# Mutational analysis of a minibinder for a bacterial deaminase domain

The target is a bacterial CMP/dCMP-type deaminase domain-containing protein.

Target sequence: MAVGGCLLHHDEVIAENMSKANSPYHRLDLHAEMVLLNELEDRLCDDKTPRMRDYTLFTSQEPCPMCLARICFSQVGKTYYVYRDAHSIEAGAQTNYERLPEGFQILGSRLVVEEADCSPKLKEIARQVWLNSIDHCVDEWLERY

Starting binder sequence: MSREDDEELERLLAEFDDEADDVPAYDLIEILMFAVQEVMGGTIPSDAAARTRRRYREARREARRAR

Here is the predicted structure of the unmutated complex.
Amino acid sequence: MAVGGCLLHHDEVIAENMSKANSPYHRLDLHAEMVLLNELEDRLCDDKTPRMRDYTLFTSQEPCPMCLARICFSQVGKTYYVYRDAHSIEAGAQTNYERLPEGFQILGSRLVVEEADCSPKLKEIARQVWLNSIDHCVDEWLERY
Amino acid sequence: MSREDDEELERLLAEFDDEADDVPAYDLIEILMFAVQEVMGGTIPSDAAARTRRRYREARREARRAR
Repeated sequence: MAVGGCLLHHDEVIAENMSKANSPYHRLDLHAEMVLLNELEDRLCDDKTPRMRDYTLFTSQEPCPMCLARICFSQVGKTYYVYRDAHSIEAGAQTNYERLPEGFQILGSRLVVEEADCSPKLKEIARQVWLNSIDHCVDEWLERY
Repeated sequence: MSREDDEELERLLAEFDDEADDVPAYDLIEILMFAVQEVMGGTIPSDAAARTRRRYREARREARRAR
């Protein structure tokens, strides 16, 4: 699936990457958010008290519940997503964050997790890129059983 | 959004429509850089485009090898 992300420290972009979930068959956990946060935490591994609130994560698509739990644990201060997840929309008006178990919502209560306030054209491109990438991925998932 | 930004976005759409076999890593990272600028006005590293092109080339090679 085509999902991208980038990380900022304060107002400076410090990393960017793509989902690696479909590259190795057994690493379906390596969504763009996970890849970026893994890289960041590896860089910060010797810092006893990193100021995670100074970091901002951007994603092309709304983070799934797995990545939202990671975001909550990481305490990254802000997360902006360009396009809402189609499954989130189908489940009603609530975002993926609002559907998390209460304990995770409380853990993330000081964080910003919201749709990016950016031009509709950027959102449409992000949606098209994702939609064009999913056809074989869904078939692959269904065949794993 | 400026006219230059609109022209760049239209270029990305056209390239994406033509790249059925390729992984579009390059296009998504560029979209994200525009989104960062619109939301935060942040500083984009001068080598971000070069890094994105390298990842695109690597992803394309991997996709061709997997075929």

All structures and binding effects described here are computed, and none has been measured.

## 1. Mutant D27R

With D27R in the binder's second helix, predicted affinity increases. The starting design has no reliable binding pose, and R27 makes no persistent target contact, so contacts do not explain the gain. The reversed charge may better suit an acidic target. This mutant becomes the parent sequence.

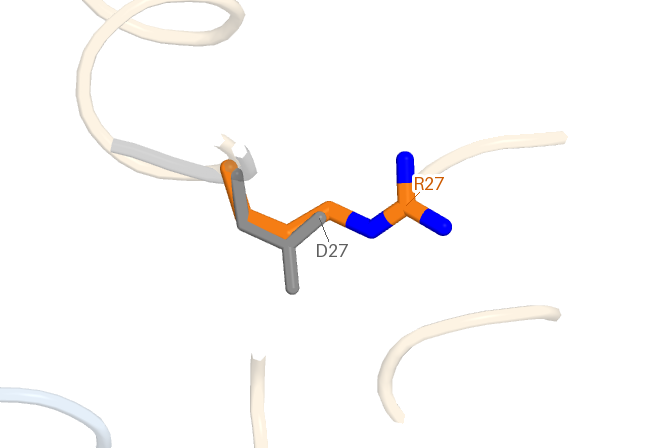
Binder mutation D27R, with the old side chain in gray and the new one in orange; target residues, blue in these close-ups, are too distant to appear. In every panel, a dashed line is a polar contact in that particular model; the discussion ignores those that don't recur across predictions.

## 2. Mutant E10K, L28F, M33L, E38A

Together, E10K, L28F, M33L and E38A are predicted to impair binding, and the pose becomes uncertain. In the parent, binder L28 rests against target A2, V3, M18, S60 and V129, while binder E38 hydrogen-bonds to target S119. Crowding at position 28 or loss of that bonding could be responsible. The parent sequence is retained.

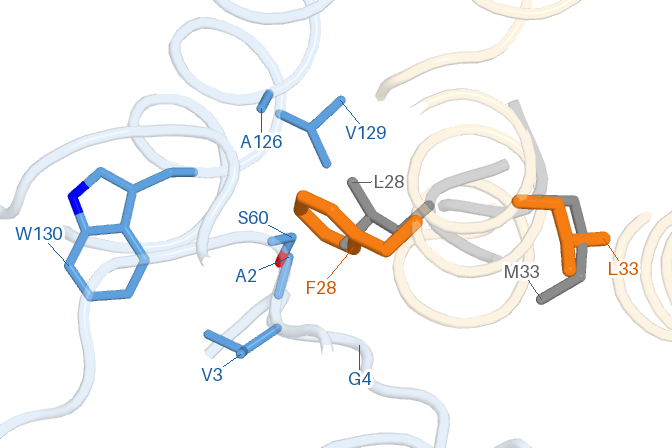
L28F and M33L, with target residues including A2, V3, S60 and V129.

## 3. Mutant T43D

T43D leaves predicted affinity essentially unchanged. Neither threonine nor aspartate at this binder loop position touches the target consistently, which may explain the indifference. The mutation is not kept.

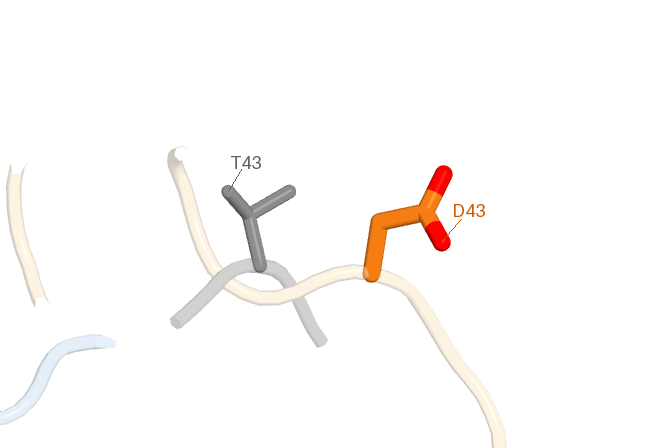
T43D, with no target residue near enough to draw.

## 4. Mutant L28F, L32F, F34Y, E38R

Predicted affinity decreases sharply with L28F, L32F, F34Y and E38R, and no dependable pose remains. The parent's L32 lies on target G4, G5, F58, T59 and S60. Glycines expose the strand backbone to close packing, and aromatic rings at binder positions 28 and 32 may not fit this surface, although the other mutations could also contribute. None is carried forward.

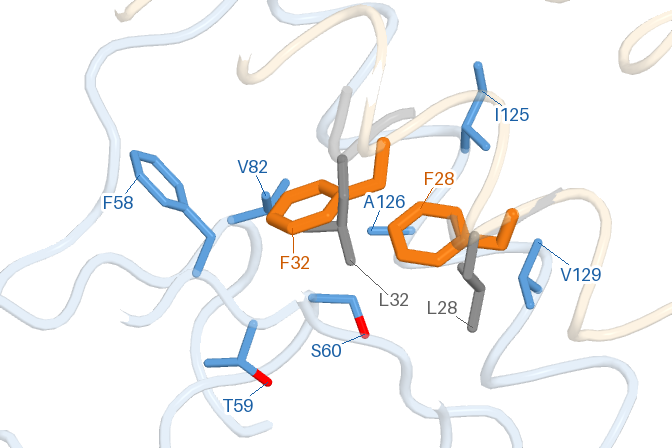
L32F and L28F, with target residues including F58, T59, S60 and V129.

## 5. Mutant L28Y, V36F, E38T, R55Y

The combination of L28Y, V36F, E38T and R55Y greatly underperforms in silico and cannot be placed with confidence. It enlarges binder L28 and V36, the latter normally against target L8 and F58. It also removes the salt bridge from binder R55 to target E16, so both steric and electrostatic costs are plausible. The parent sequence stands.

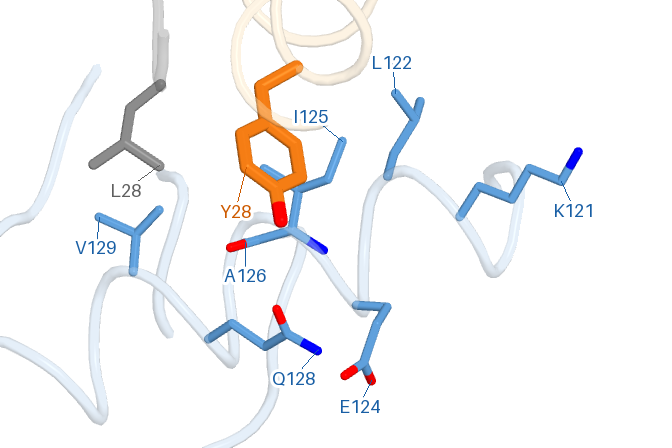
L28Y laid onto the parent's pose, with target residues including I125, A126 and V129.

## 6. Mutant M40I, T43D

M40I with T43D performs about as well as the parent in silico. Binder M40 touches target L8 and F58, whereas I40 touches D11 and F58, and position 43 still has no lasting contact. Either hydrophobic side chain seems adequate at position 40. Neither mutation is adopted.

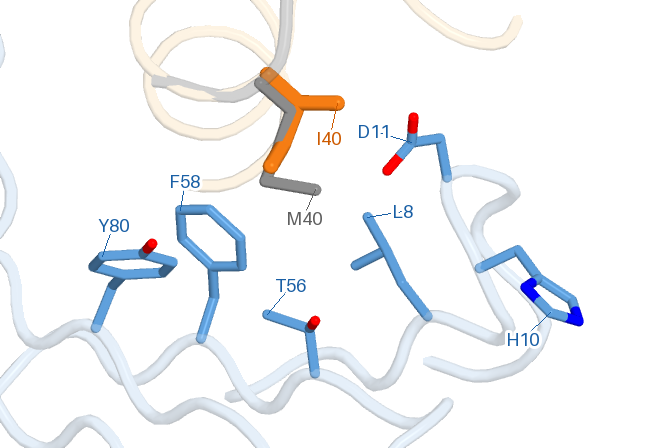
M40I, with target residues including L8, D11 and F58.

## 7. Mutant F16P, P24M

F16P and P24M are predicted to improve binding greatly. Binder position 16, in a loop, gives up its contacts with target I125 and Q128, while M24 in the second helix reaches V129, which proline did not. Elsewhere, binder D17 meets target N132, D21 hydrogen-bonds to the target's M1 backbone, and L28 exchanges target M18 for A126.

Methionine offers a flexible nonpolar contact, and proline may suit the loop better than the helix, but the two effects cannot be separated. Both mutations enter the parent sequence.

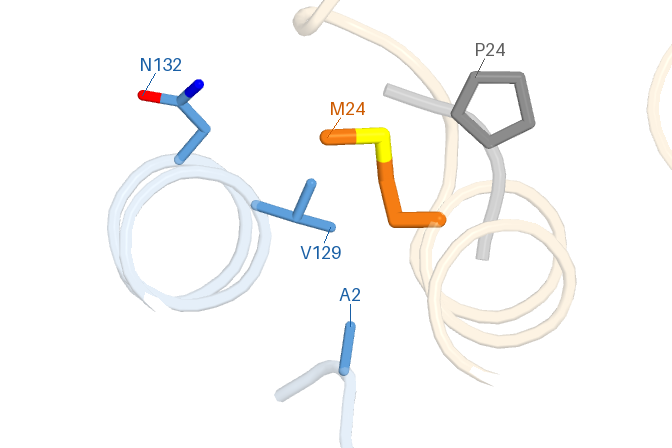
P24M, with target A2, V129 and N132.

## 8. Mutant I29F, F34D

Under I29F and F34D, predicted affinity decreases steeply and the pose is no longer well defined. The parent's I29 fits against target G4, E16, N17 and M18, and its F34 covers target L122. A ring may crowd the first site, while aspartate is a poor partner for the leucine at the second. Both are discarded.

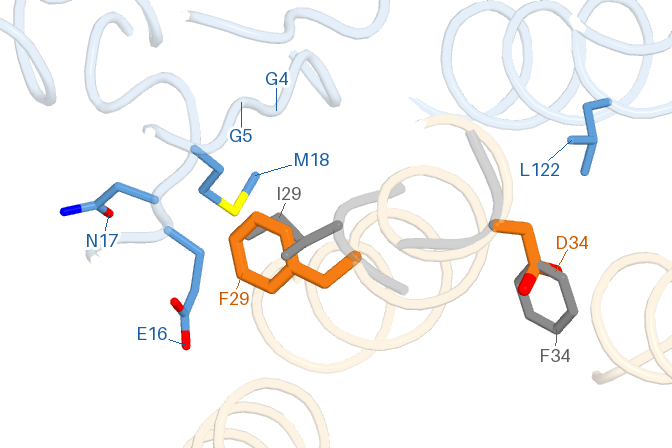
I29F and F34D, with target residues including G4, E16, M18 and L122.

## 9. Mutant Y26L, R51H

Y26L and R51H are predicted to impair binding severely, leaving no trustworthy pose. In the parent, binder Y26 leans on target M18, and R51 in the third helix forms a salt bridge with target E16. Leucine offers less surface, and the shorter, mostly neutral histidine is unlikely to replace that ion pair. The parent sequence is unchanged.

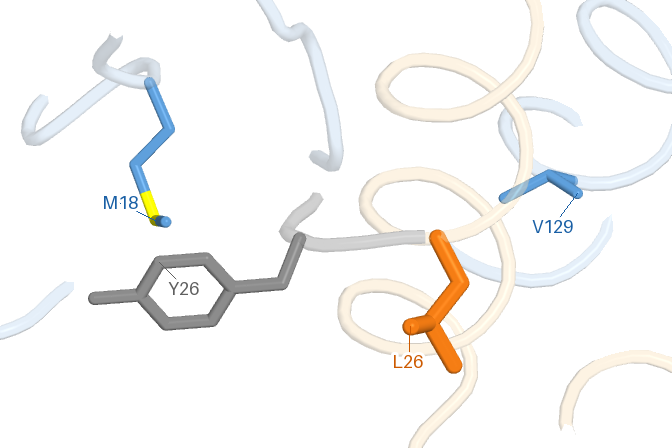
Y26L superimposed on the parent's pose, with target M18 and V129.

## 10. Mutant L9M, L13Q, L32Y, V39I

The mutant carrying L9M, L13Q, L32Y and V39I underperforms by a wide margin in silico, with an unresolved pose. The parent's first helix uses L9 to cover target L122 and L13 to cover K121 and I125, while binder V39 meets target F58, Y80 and A116. Polar glutamine may weaken the helix contact, and tyrosine may overfill the L32 site. The set is dropped.

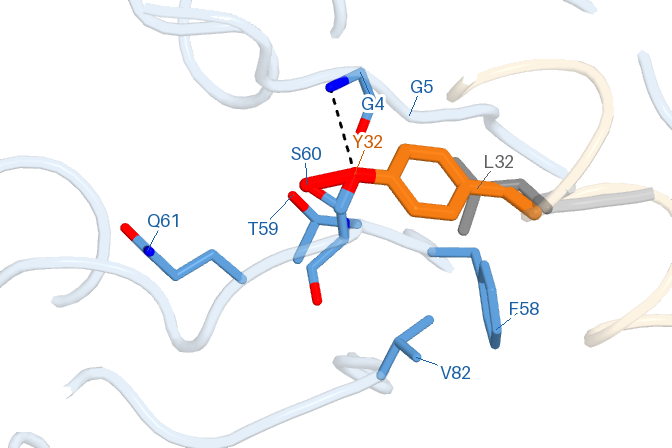
L32Y, with target residues including G4, G5, F58 and S60.

## 11. Mutant A25R, I29L, E38D, T52S

A25R, I29L, E38D and T52S bring a large decrease in predicted affinity. Binder R25, D38 and S52 keep their predecessors' partners, but L29 loses target G4 and N17. Binder D17, D21 and Y26 also release target N132, M1 and M18, respectively. Despite some new packing elsewhere, this suggests poorer seating around the start of the second helix. The parent sequence is kept.

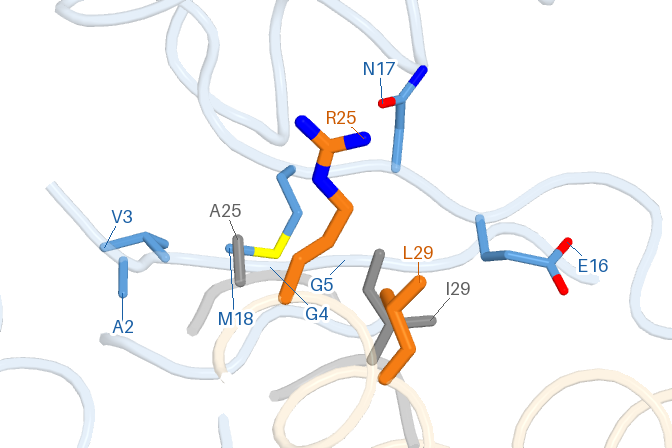
I29L and A25R, with target residues including G4, E16, N17 and M18.

## 12. Mutant D17E, M33F

Predicted affinity increases with D17E and M33F. Binder E17 loses the hydrogen bond to target N132, while position 33 moves from target C6 to V13 and E16. Binder L32, A35 and V36 gain target F58, C118 and V13, respectively, although the R55 salt bridge to target E16 lapses. Better packing along the second helix may outweigh the polar losses, but neither mutation is tested alone. The pair joins the parent sequence.

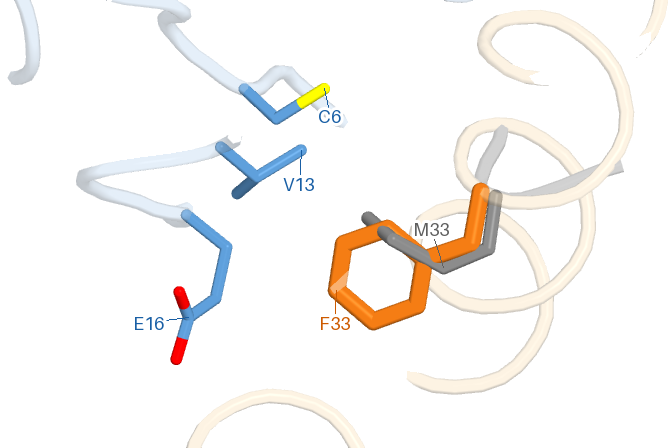
M33F, with target C6, V13 and E16.

## 13. Mutant D21I, D22F, L32I, T52V

D21I, D22F, L32I and T52V together are predicted to impair binding substantially. Binder position 21 trades its hydrogen bond to the target's M1 backbone for packing on A2, H136 and C137, and F22 only grazes target M18. Binder I32 retains the leucine's partners and adds target C6, while V52 settles against target E16. The contacts do not readily explain so large a loss, and the mutant is set aside.

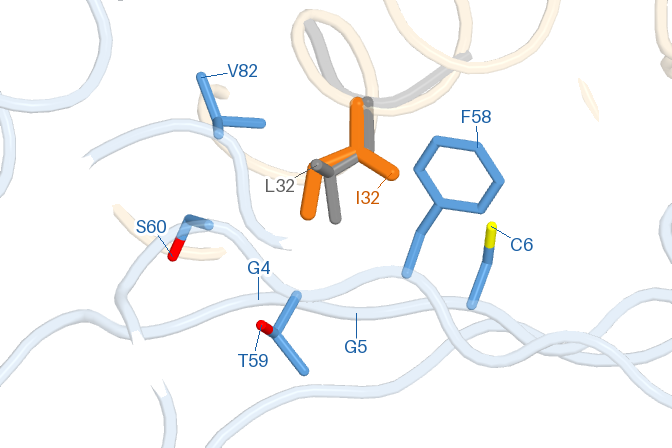
L32I, with target residues including G4, G5, C6 and F58.

## 14. Mutant L32M, E38I

With L32M and E38I, predicted affinity decreases markedly and no reliable pose emerges. Methionine may fill the binder's L32 site less snugly than leucine. Isoleucine, meanwhile, has no side-chain group to reproduce the hydrogen bond from binder E38 to the target's S119 backbone. Neither mutation is retained.

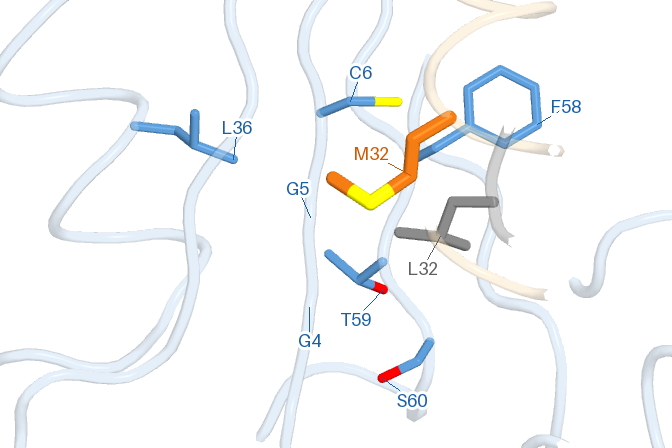
L32M placed on the parent's pose, with target residues including G4, G5, F58 and S60.

## 15. Mutant Y56F

Y56F underperforms the parent in silico. Neither residue at this third-helix position has a stable target contact, so the effect is presumably indirect. Binder T43 loses its backbone hydrogen bond with target D11, and V36 loses target V13, despite new packing by binder F33 and A48. The hydroxyl may help organize the binder, and tyrosine stays.

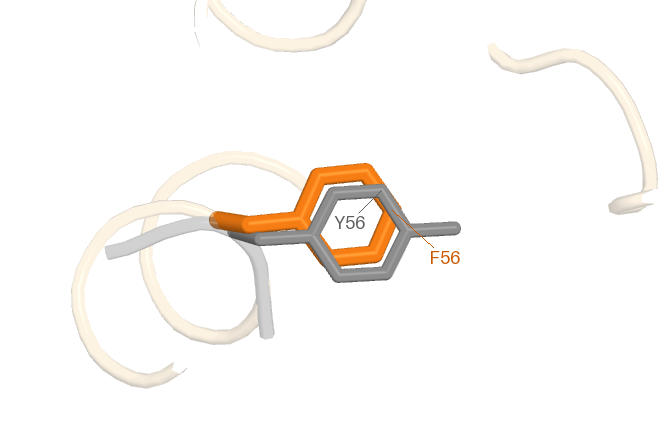
Y56F, with no target residue within drawing distance.

## 16. Mutant A25G, I31V, F34I, A48V

The mutant combining A25G, I31V, F34I and A48V outperforms the parent in silico. Binder G25 only brushes target M18, V31 keeps target L122 but releases I125 and A126, and I34 stays on L122. Binder V48 lightly touches target V13 and E16, I44 gains V13, and R55 recovers its salt bridge with E16. Smaller side chains on the second helix may let the binder settle better, though no single mutation can be credited. All four pass into the parent sequence.

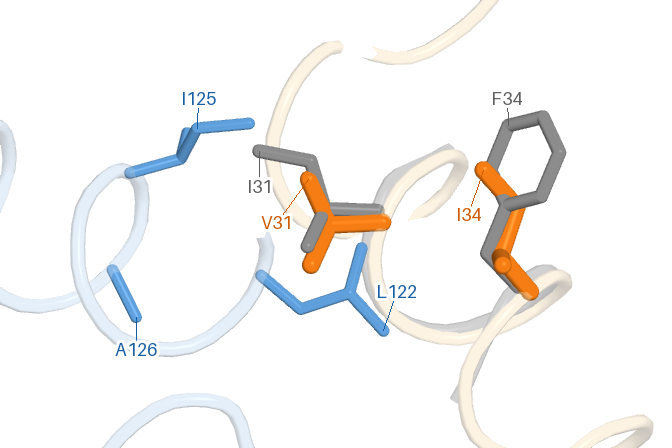
I31V and F34I, with target L122, I125 and A126.

## 17. Mutant D18P, T43D

D18P and T43D have little net effect on predicted affinity. Binder P18 just reaches target N132. Binder D43 preserves the backbone hydrogen bonding with target D11 and V13, which needs no particular side chain, but brings a negative charge near target E12. The parent sequence remains as it is.

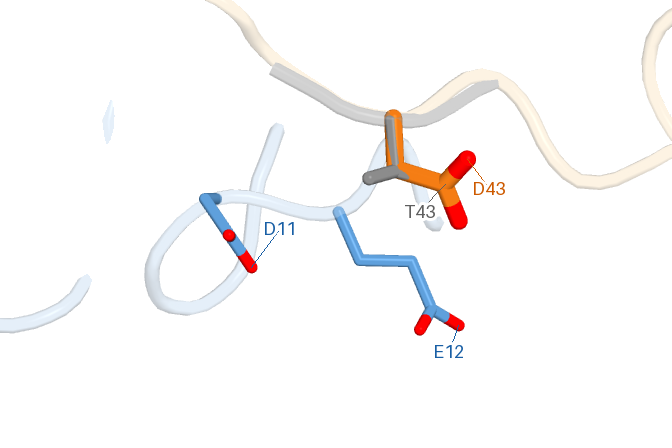
T43D, with target D11 and E12.

## 18. Mutant E17R, L32Y

E17R with L32Y is predicted to impair binding heavily, and the pose becomes indeterminate. Binder E17 only skims target N132, whereas L32 sits closely on target G4, G5 and F58 to S60. An oversized tyrosine is therefore the likelier cause, although the charge reversal may contribute. Neither mutation is kept.

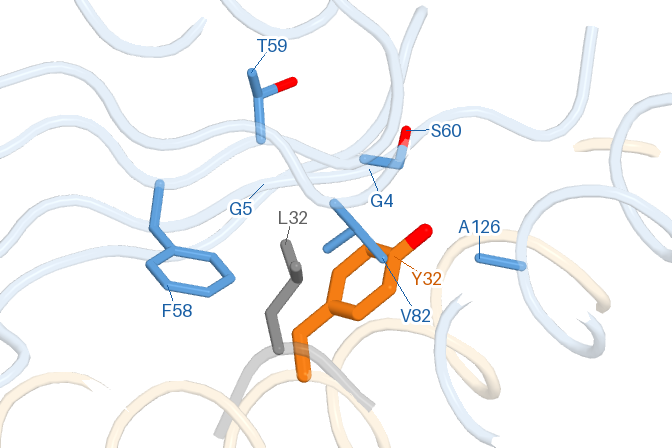
L32Y, with target residues including G4, G5, F58, T59 and S60.

## Final design and requirements of the target

Mutant 16 is the best design overall. It carries F16P, D17E, P24M, A25G, D27R, I31V, M33F, F34I and A48V, has a confidently modelled interface, and far outperforms the starting design in silico.

Final binder sequence: MSREDDEELERLLAEPEDEADDVMGYRLIEVLFIAVQEVMGGTIPSDVAARTRRRYREARREARRAR

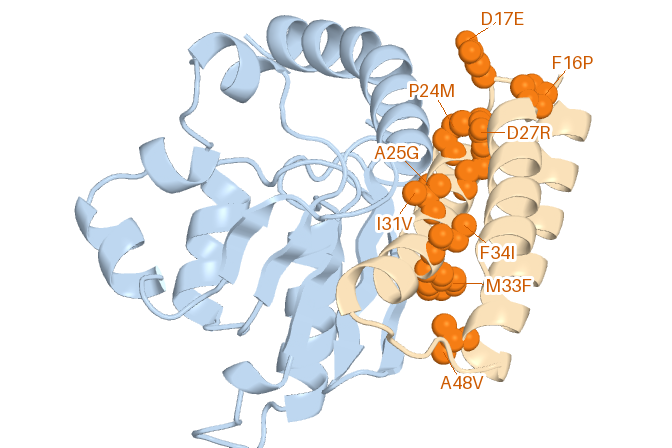
The final complex, with the target in pale blue, the binder in pale orange and side chains that differ from the start as orange spheres.

The predictions favor a largely aliphatic second helix laid along the target's strands and neighbouring helix. At its centre are binder L28, against target A2, V3, S60, A126 and V129, and L32, against G4, G5 and F58 to S60. Binder A35, V36, V39 and M40 surround target F58. The target's helix takes nonpolar partners, with binder L9, V31 and I34 on L122, L13 on I125, and M24 on V129. Aromatic residues are accommodated at binder positions 26 and 33, beside target M18 and E16, with I29 packing nearby.

The favored polar contacts are binder E38 to the target's S119 backbone, R51 and R55 to target E16, and backbone pairing of binder position 43 with target D11 and V13. Arginine at binder position 27 and tyrosine at 56 are also preferred, despite lacking steady contacts.

The predictions argue against aromatic residues at binder positions 28, 29, 32 and 36, a charge at 34, and loss of either arginine facing target E16. Every mutant that replaces L32 or E38 underperforms in silico, even with a similar side chain. Because these mutations always occur alongside others, the cautions are inferences about individual positions.